# Minibinder substitutions against a putative restriction endonuclease domain

The target was a putative restriction endonuclease domain-containing protein from Cyanophyceae.

Target sequence: MTQAIVTTTETVNNPISSESSISKPEEQLLWASSDLELMPNNGNRYEIINGELYVTRAPHNKHQKTCGRFFTVLDVWSRATKLGEAEIGAGLIFGDNDDVIPDVIWMSKEKYAALIDDTGHFRGAPELVIEVLSSGTDNEKRDRQVKLKLYSNHGVLEYWIADWRTKQIEIYRRENGILKLAMTLFNSDTLTSPLLPEFSCLISQLFE

Starting binder: MTDEIASLATEEDLLAKHVKKKGGSMTVTFVKGSQERTVNITPDMPLSDIRDEAMAAIEEVVAGAEAEAQ

Co-folded model of the target and the binder:
């Protein structure tokens, strides 16, 4: 037995916790994925997490370069092994009120086929999600905990948070049903993952 | 209105979090670095007041984030 902390996927989402009736914010409406169809094409990124809309501008070019380096090493490995697919900047829709654009994702071939929809969006959790911090501040890291909870609740197996300013990667791995911080890698370290057999990359190569 | 407010947020690494509420009210929280400021928007506010409050909030978080970087 493990004490599965998890849980889960809350399939019934109105369990009455003994405190919930008091702690709910005053009548909040939820942003929905369909609302994003009305947004202008102006270079902003629009994401919905737990029904709240997050809007950001185009990030620093080092952020973009780092995303490209992660994609490249995963894409090269994926093409050689034929075990899965990497995507950069792909939309993930976990539900009407959870519509995000992680910087890089990787999926097994089975998950890719199961999740891709007829509009080219992915409906559900990839095995691996990677986010590259824009500012790297403590406030941005705290906001990434919102995404950590989202990915954990939907079954992502690994979540990597990379900071190109400090050249570090925090690796969260699913353990007992939730994503937990497993390690922090530094510029001189080597990146590996049980999701990616034989994959190996010097962290410094991702941040050059 | 949301896209109008998003157009004001032209700064690098600025996040705008929008929470809509029943009754037509909305909050927008601007975040940069460790700075954040929330604007409360009611249905009776003219668009010009909304823009002025959003710009003031953006200017405050940007100035605070710049001071942190020193």
């Amino acid at each position: 037995m493990t004490q599965a902390i998890v849980t889960t996927t809350e399939t019934v989402n109105n369990p009455i916790s003994s405190e919930s009736s008091i702690s709910k914010p005053e009548e909040q409406l939820l942003w929905a994925s369909s609302d994003l169809e009305l947004m202008p094409n102006n270079g902003n990124r629009y994401e919905i997490i737990n029904g709240e809309l997050y809007v950001t501008r185009a990030p620093h070019n080092k952020h973009q370069k780092t995303c490209g380096r992660f994609f490249t090493v995963l894409d090269v490995w994926s093409r050689a092994t034929k075990l899965g697919e990497a995507e950069i900047g792909a939309g993930l829709i976990f539900g009407d009120n959870d519509d995000v654009i992680p910087d890089v994702i990787w999926m097994s071939k089975e998950k890719y086929a199961a999740l891709i929809d007829d509009t080219g969006h992915f409906r559900g959790a990839p095995e691996l999600v990677i986010e590259v911090l824009s500012s790297g501040t403590d406030n941005e890291k705290r906001d990434r905990q919102v995404k950590l909870k989202l990915y954990s609740n939907h079954g992502v197996l690994e979540y990597w948070i990379a900071d190109w300013r400090t050249k570090q990667i925090e690796i969260y791995r699913r353990e007992n049903g939730i994503l937990k911080l497993a390690m922090t890698l530094f510029n001189s370290d080597t990146l590996t993952s049980p999701l990616l057999p034989e994959f190996s990359c010097l962290i410094s190569q991702l941040f050059e | 209105m949301t896209d109008e407010i998003a157009s004001l947020a032209t700064e690098e690494d600025l996040l705008a979090k929008h929470v809509k509420k029943k009754g037509g009210s909305m909050t927008v929280t601007f975040v940069k670095g460790s700075q954040e400021r929330t604007v409360n928007i009611t249905p009776d506010m003219p668009l010009s007041d909304i823009r002025d409050e959003a710009m003031a909030a953006i200017e405050e978080v940007v100035a605070g984030a710049e001071a942190e970087a020193q």

Nothing here was measured: all structures and outcomes were computed predictions.

## T2R/S7Q

With T2R/S7Q, interaction with the target was predicted to be less favoured than with the starting design, which remained the current lead. In the binder's first helix, T2 had rested against target M39, while S7 had no stable partner. The mutant could not be placed reliably, so its contacts offered no explanation.

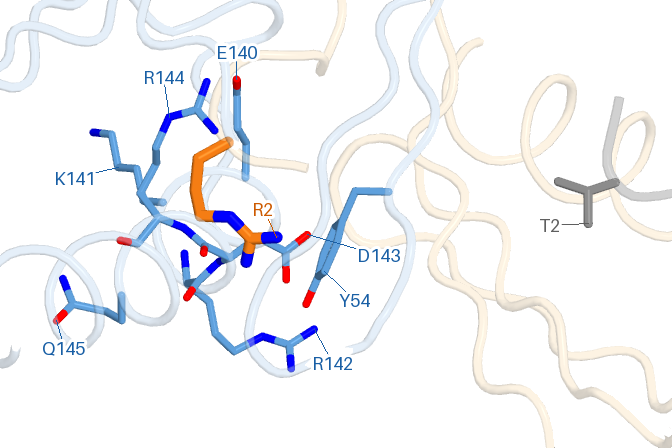
T2R overlaid on the earlier pose near target Y54 and E140 to Q145, with the old side chain gray, the new one orange and target residues blue. The close-ups each come from a single predicted structure, whose polar contacts are dashed; the discussion ignores those that don't recur across predictions.

## H18F/K21Y

Once H18F/K21Y was made, the binder was predicted to grip more tightly, and it became the current lead. On the first strand, F18 kept histidine's backbone hydrogen bonds and its packing against target W31, L53 and V55, a hydrophobic patch that plausibly suited phenylalanine better. Y21 lay against target E27 and Q28, which lysine had only grazed. Either substitution could have supplied the gain.

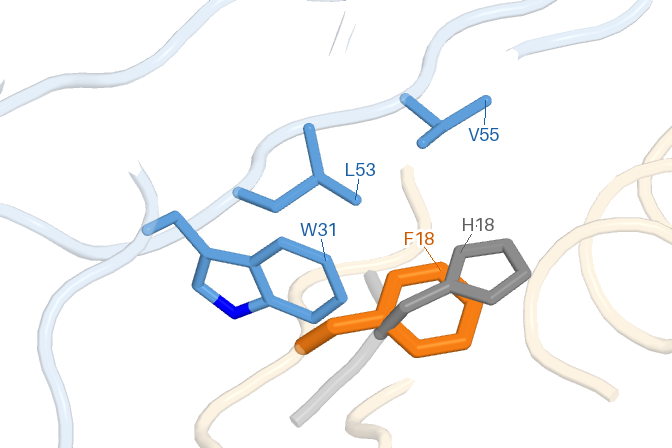
H18F beside target W31, L53 and V55.

## Y21K/S25T

Y21K/S25T seemed to leave predicted affinity intact and was not carried forward. K21 gave up tyrosine's packing on target E27 and Q28, while position 25, on the second strand, made no lasting contact as either residue. The binder shifted, and its S7 and T10 formed hydrogen bonds to target N44, perhaps offsetting the loss.

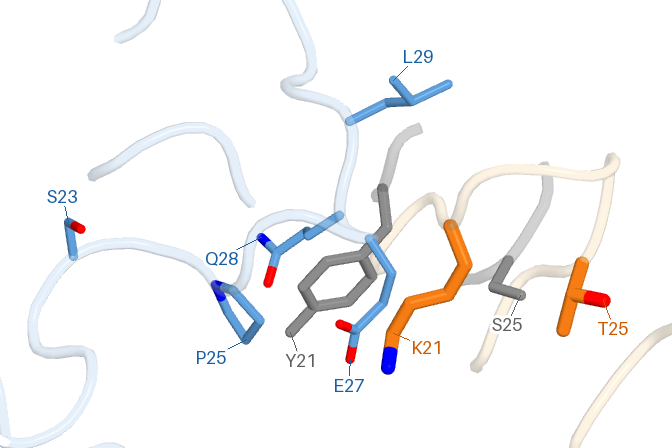
Y21K/S25T with target S23, P25, E27, Q28 and L29.

## D3L/S25F

With D3L/S25F, the modelled interaction was essentially unaffected, and the current lead stood. In the first helix, L3 reached target M39 and Y46 as well as aspartate's partner P40, but F25 found no steady partner. Binder T2 lost target W31 and binder D13 lost target S135, so gains and losses may have cancelled.

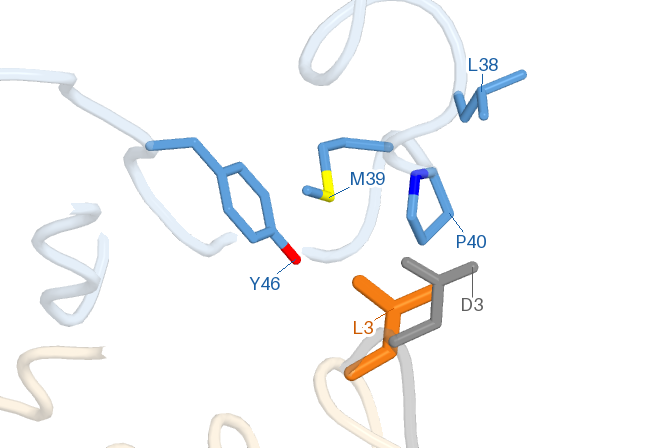
D3L beside target L38, M39, P40 and Y46.

## E11D/K20P

After E11D/K20P, the binder was expected to hold more loosely than the current lead. On the first strand, P20 retained the contacts with target L29 and W31 but lost lysine's salt bridge to target D35, and the pose moved. Loop residue 11 only brushed target R57 before and after, making the lost charge pair or proline's rigidity the likelier cause.

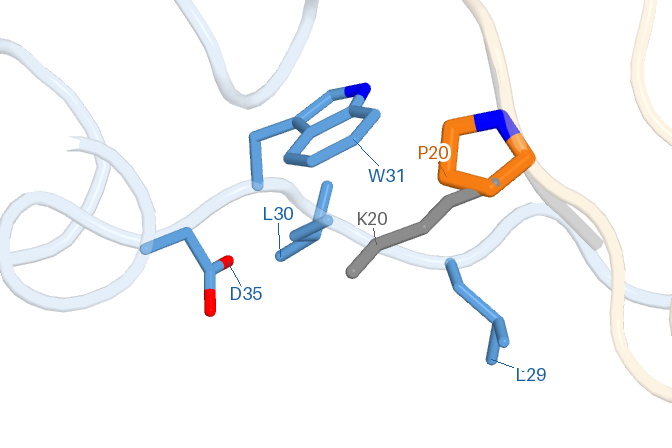
K20P beside target L29, L30, W31 and D35.

## E12L/A16E

E12L/A16E appeared to diminish predicted affinity sharply. Loop residue E12 had leaned on target H60, and A16, on the first strand, had paired its backbone with target V55. No dependable pose emerged. Losing the histidine contact and putting a charge beside valine were both possible causes.

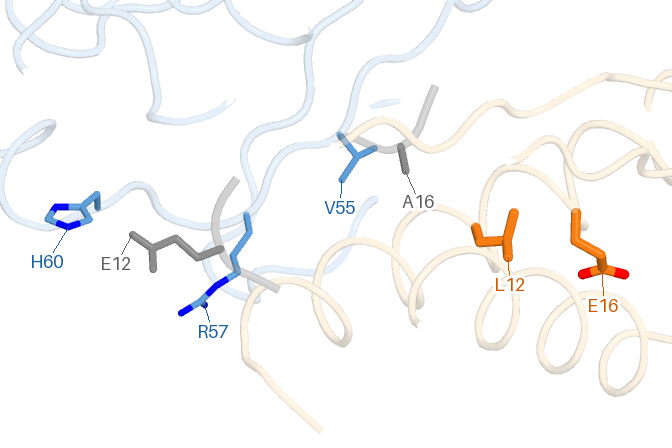
E12L/A16E overlaid on the earlier pose with target V55, R57 and H60.

## E12D/Y21K

With E12D/Y21K, binding was predicted to be disfavoured relative to the current lead. The shorter D12 left target H60 and merely skimmed target A58, while K21 exchanged target E27 and Q28 for E26. Since Y21K had been tolerated alongside S25T, E12D was the stronger suspect, though it was not tested alone.

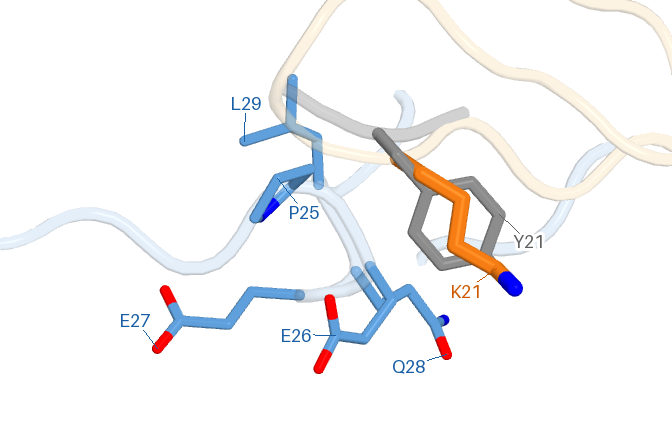
Y21K beside target P25 to L29.

## S7M/V31S

Once S7M/V31S was made, the modelled grip tightened, and this mutant became the current lead, retaining H18F/K21Y. In the first helix, M7 settled against target N42, which serine had hardly reached. On the second strand, S31 kept valine's contact with target D138 and added a hydrogen bond, as suits a hydroxyl near a carboxylate. Binder D13 also gained a salt bridge to target R165, and binder M26 met target W31. The two substitutions' contributions could not be separated.

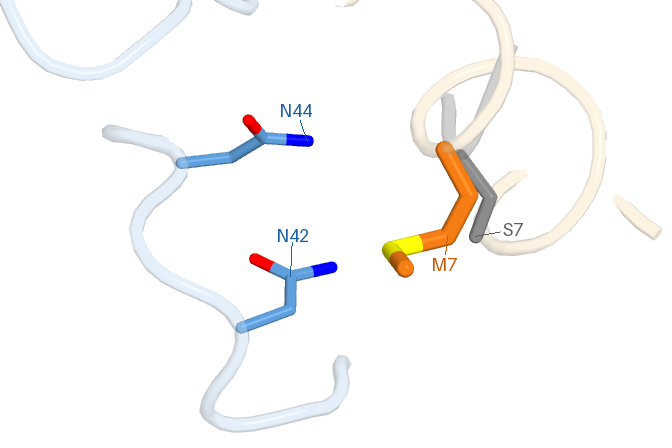
S7M beside target N42 and N44.

## E12D/E36H

E12D/E36H seemed to reduce computed affinity greatly against the new lead. D12 again lost target H60, and binder D13 lost its salt bridge. On the third strand, H36 removed a negative charge near target D138 but made no stable contact. Any relief from repulsion was apparently outweighed, perhaps by the losses in the loop.

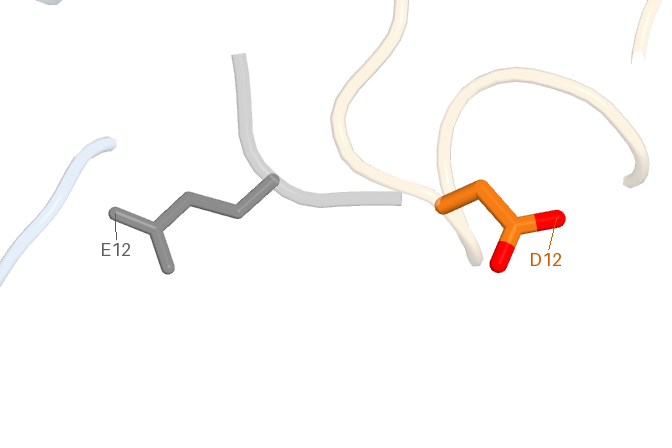
E12D with the earlier binder overlaid on the new pose and no target residue close enough to draw.

## L15T/K22R

With L15T/K22R, the computed interaction was less favourable than the current lead's. On the first strand, L15 had spanned target Y54, T56, D138 and N139, whereas the smaller, more polar threonine reached only T56. Loop residue R22 kept lysine's contacts and added a salt bridge to target E27, which apparently did not make up for the lost packing.

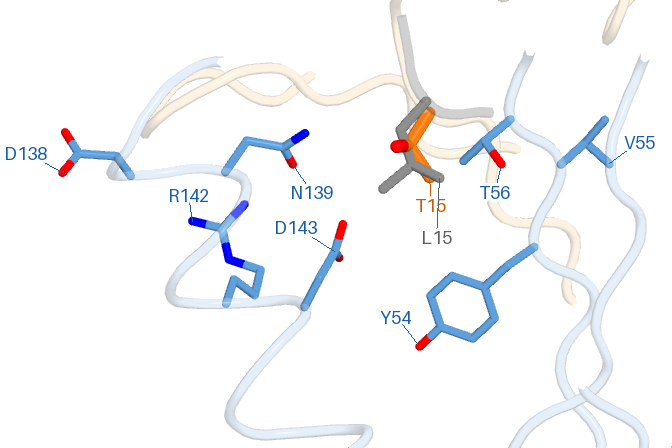
L15T with target Y54 to T56, D138, N139, R142 and D143.

## T10I/D13L

After T10I/D13L, the binder was predicted to grip far more loosely. In the loop, T10 had held target R57, while D13 had hydrogen-bonded to target S135 and N139 and paired with target R165. The mutant had no reliable placement, but leucine could not have reproduced aspartate's polar side-chain bonds, a plausible part of the cost.

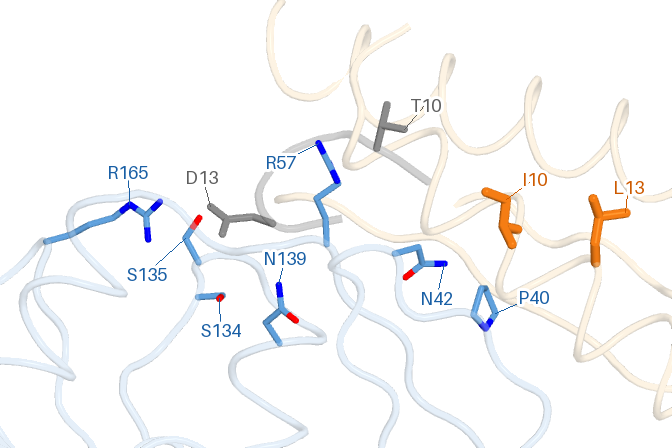
T10I/D13L overlaid on the earlier pose with target residues including R57, S135, N139 and R165.

## E12K/E36T

E12K/E36T appeared to cut predicted affinity severely. K12 reversed a loop charge and no longer engaged target H60, and the salt bridge from binder D13 disappeared. T36 only grazed target N139. As with E36H, removing the like charge near target D138 did not compensate in a mutant lacking E12.

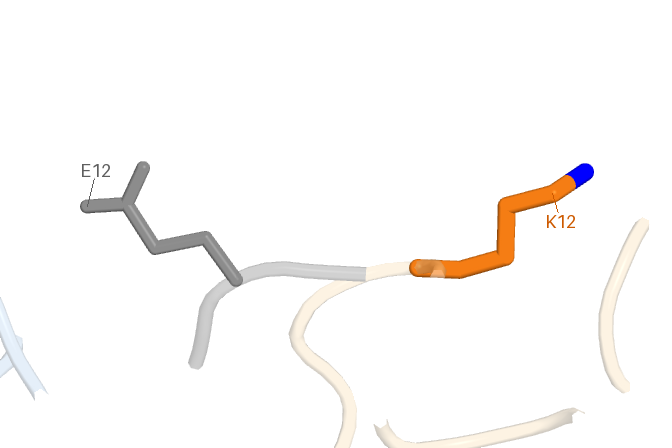
E12K with the earlier binder overlaid on the new pose and no target residue within drawing range.

## D13L/Y21K

With D13L/Y21K, interaction was expected to be disfavoured compared with the current lead. L13 rested on target R57 instead of bonding to target S135, N139 and R165, and K21 made only glancing contact where tyrosine had covered target E26 to Q28. Binder E12 also left target H60. Given the earlier tolerance of Y21K, the loop changes probably mattered more.

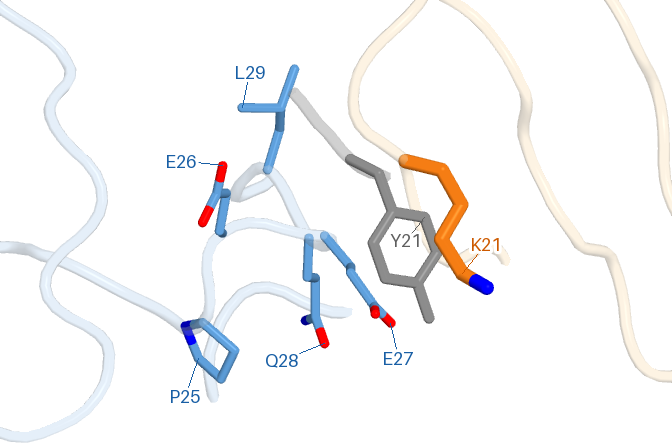
Y21K alongside target P25, E26, E27, Q28 and L29.

## F18K/G23F

Once F18K/G23F was made, the modelled hold was much weaker than the current lead's. F18 had sat against target W31, L53 and V55, while loop residue G23 had no steady partner. A charged lysine would be ill suited to that hydrophobic patch, but there was no trustworthy pose, and replacing a flexible glycine could also have contributed.

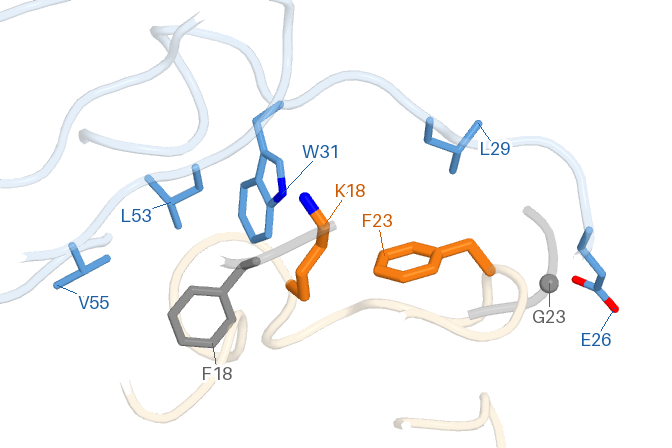
F18K/G23F overlaid on the earlier pose with target E26, L29, W31, L53 and V55.

## E11W/A16R

E11W/A16R seemed to lower predicted affinity steeply. E11 had scarcely met target R57, whereas A16 had been hydrogen-bonded to the backbone of target V55. As with the mutant containing A16E, no pose could be assigned with confidence. This hinted that long, charged side chains fitted poorly at position 16, although both mutants carried another substitution.

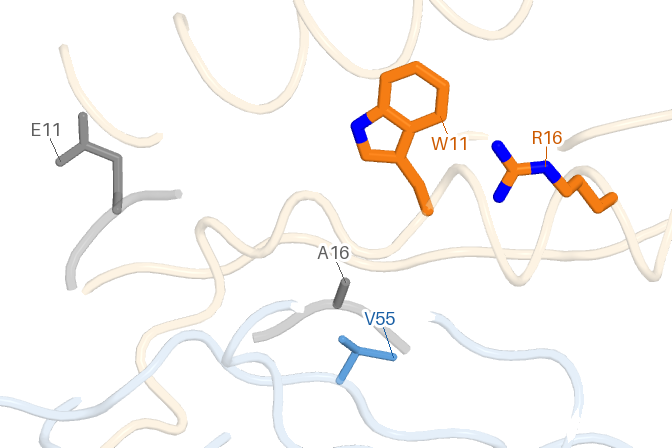
E11W/A16R overlaid on the earlier pose with target V55.

## E12T/F18L

With E12T/F18L, binding was predicted to be strongly disfavoured. The substitutions replaced both the glutamate against target H60 and the ring against target W31, L53 and V55. Leucine preserved hydrophobicity but not the flat aromatic surface. The pose was too uncertain to show which change mattered.

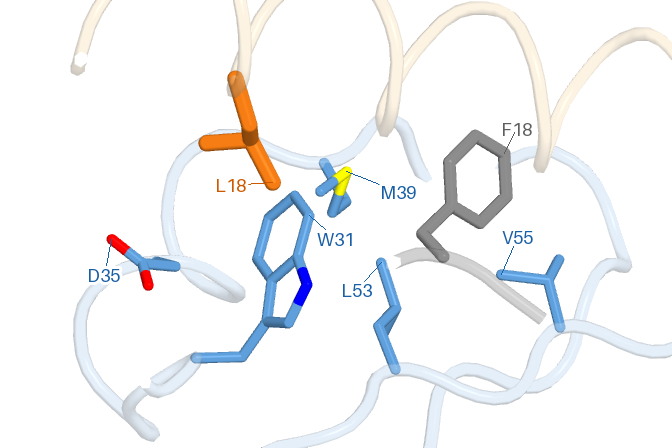
F18L overlaid on the earlier pose with target W31, D35, M39, L53 and V55.

## E12L/F18V

After E12L/F18V, the binder was expected to grip much less tightly than the current lead. V18 kept the backbone bonds and the packing on target W31 and L53, but fell short of target V55. L12 lost target H60, the binder shifted, and its D13 parted from target R165. Both substitutions may have contributed.

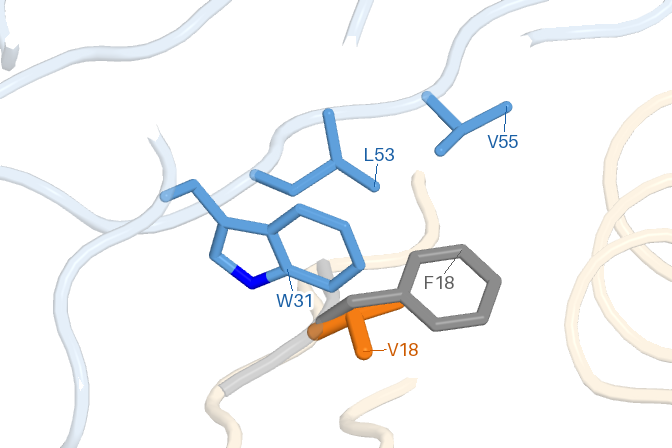
F18V beside target W31, L53 and V55.

## H18F/K21Y with S7M/V31S

The best design overall carried S7M/H18F/K21Y/V31S. It was predicted to bind far better than the start, with a confidently modelled interface.

Final binder: MTDEIAMLATEEDLLAKFVKYKGGSMTVTFSKGSQERTVNITPDMPLSDIRDEAMAAIEEVVAGAEAEAQ

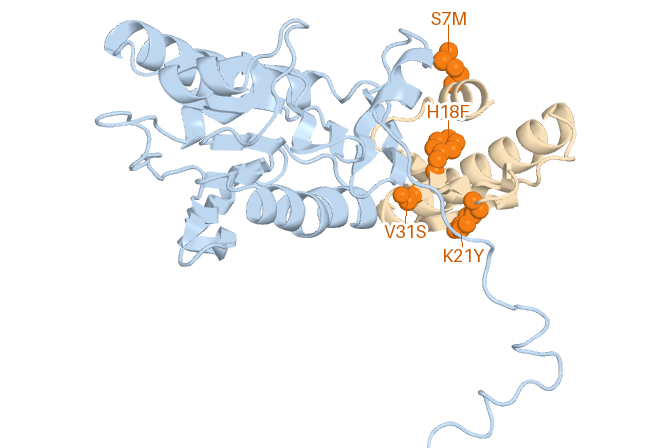
The final complex, with the target pale blue, the binder pale orange and the S7M/H18F/K21Y/V31S side chains as orange spheres.

## What the predictions favoured

The predictions favoured a binder strand and adjoining loop that paired with the target's backbone through positions 16, 18, 20 and 22. Substitutions always came in pairs, so the side-chain preferences remained inferences. They pointed to a leucine-sized hydrophobe at 15, a small residue at 16, an aromatic ring at 18 against target W31, L53 and V55, and a positive charge at 20 for target D35. Tyrosine at 21 added packing but was dispensable in one background.

In the preceding loop, the models preferred glutamate at 12 to reach target H60, and aspartate at 13 for target S135 and R165. Methionine at 7 and serine at 31 helped as a pair, meeting target N42 and D138.

The changes to avoid were replacing E12, even with aspartate, and introducing leucine at 13, threonine at 15, long charged residues at 16, lysine or aliphatic residues at 18, or proline at 20. Extra packing at 3 and an extra salt bridge at 22 brought no net predicted gain in the mutants that carried them.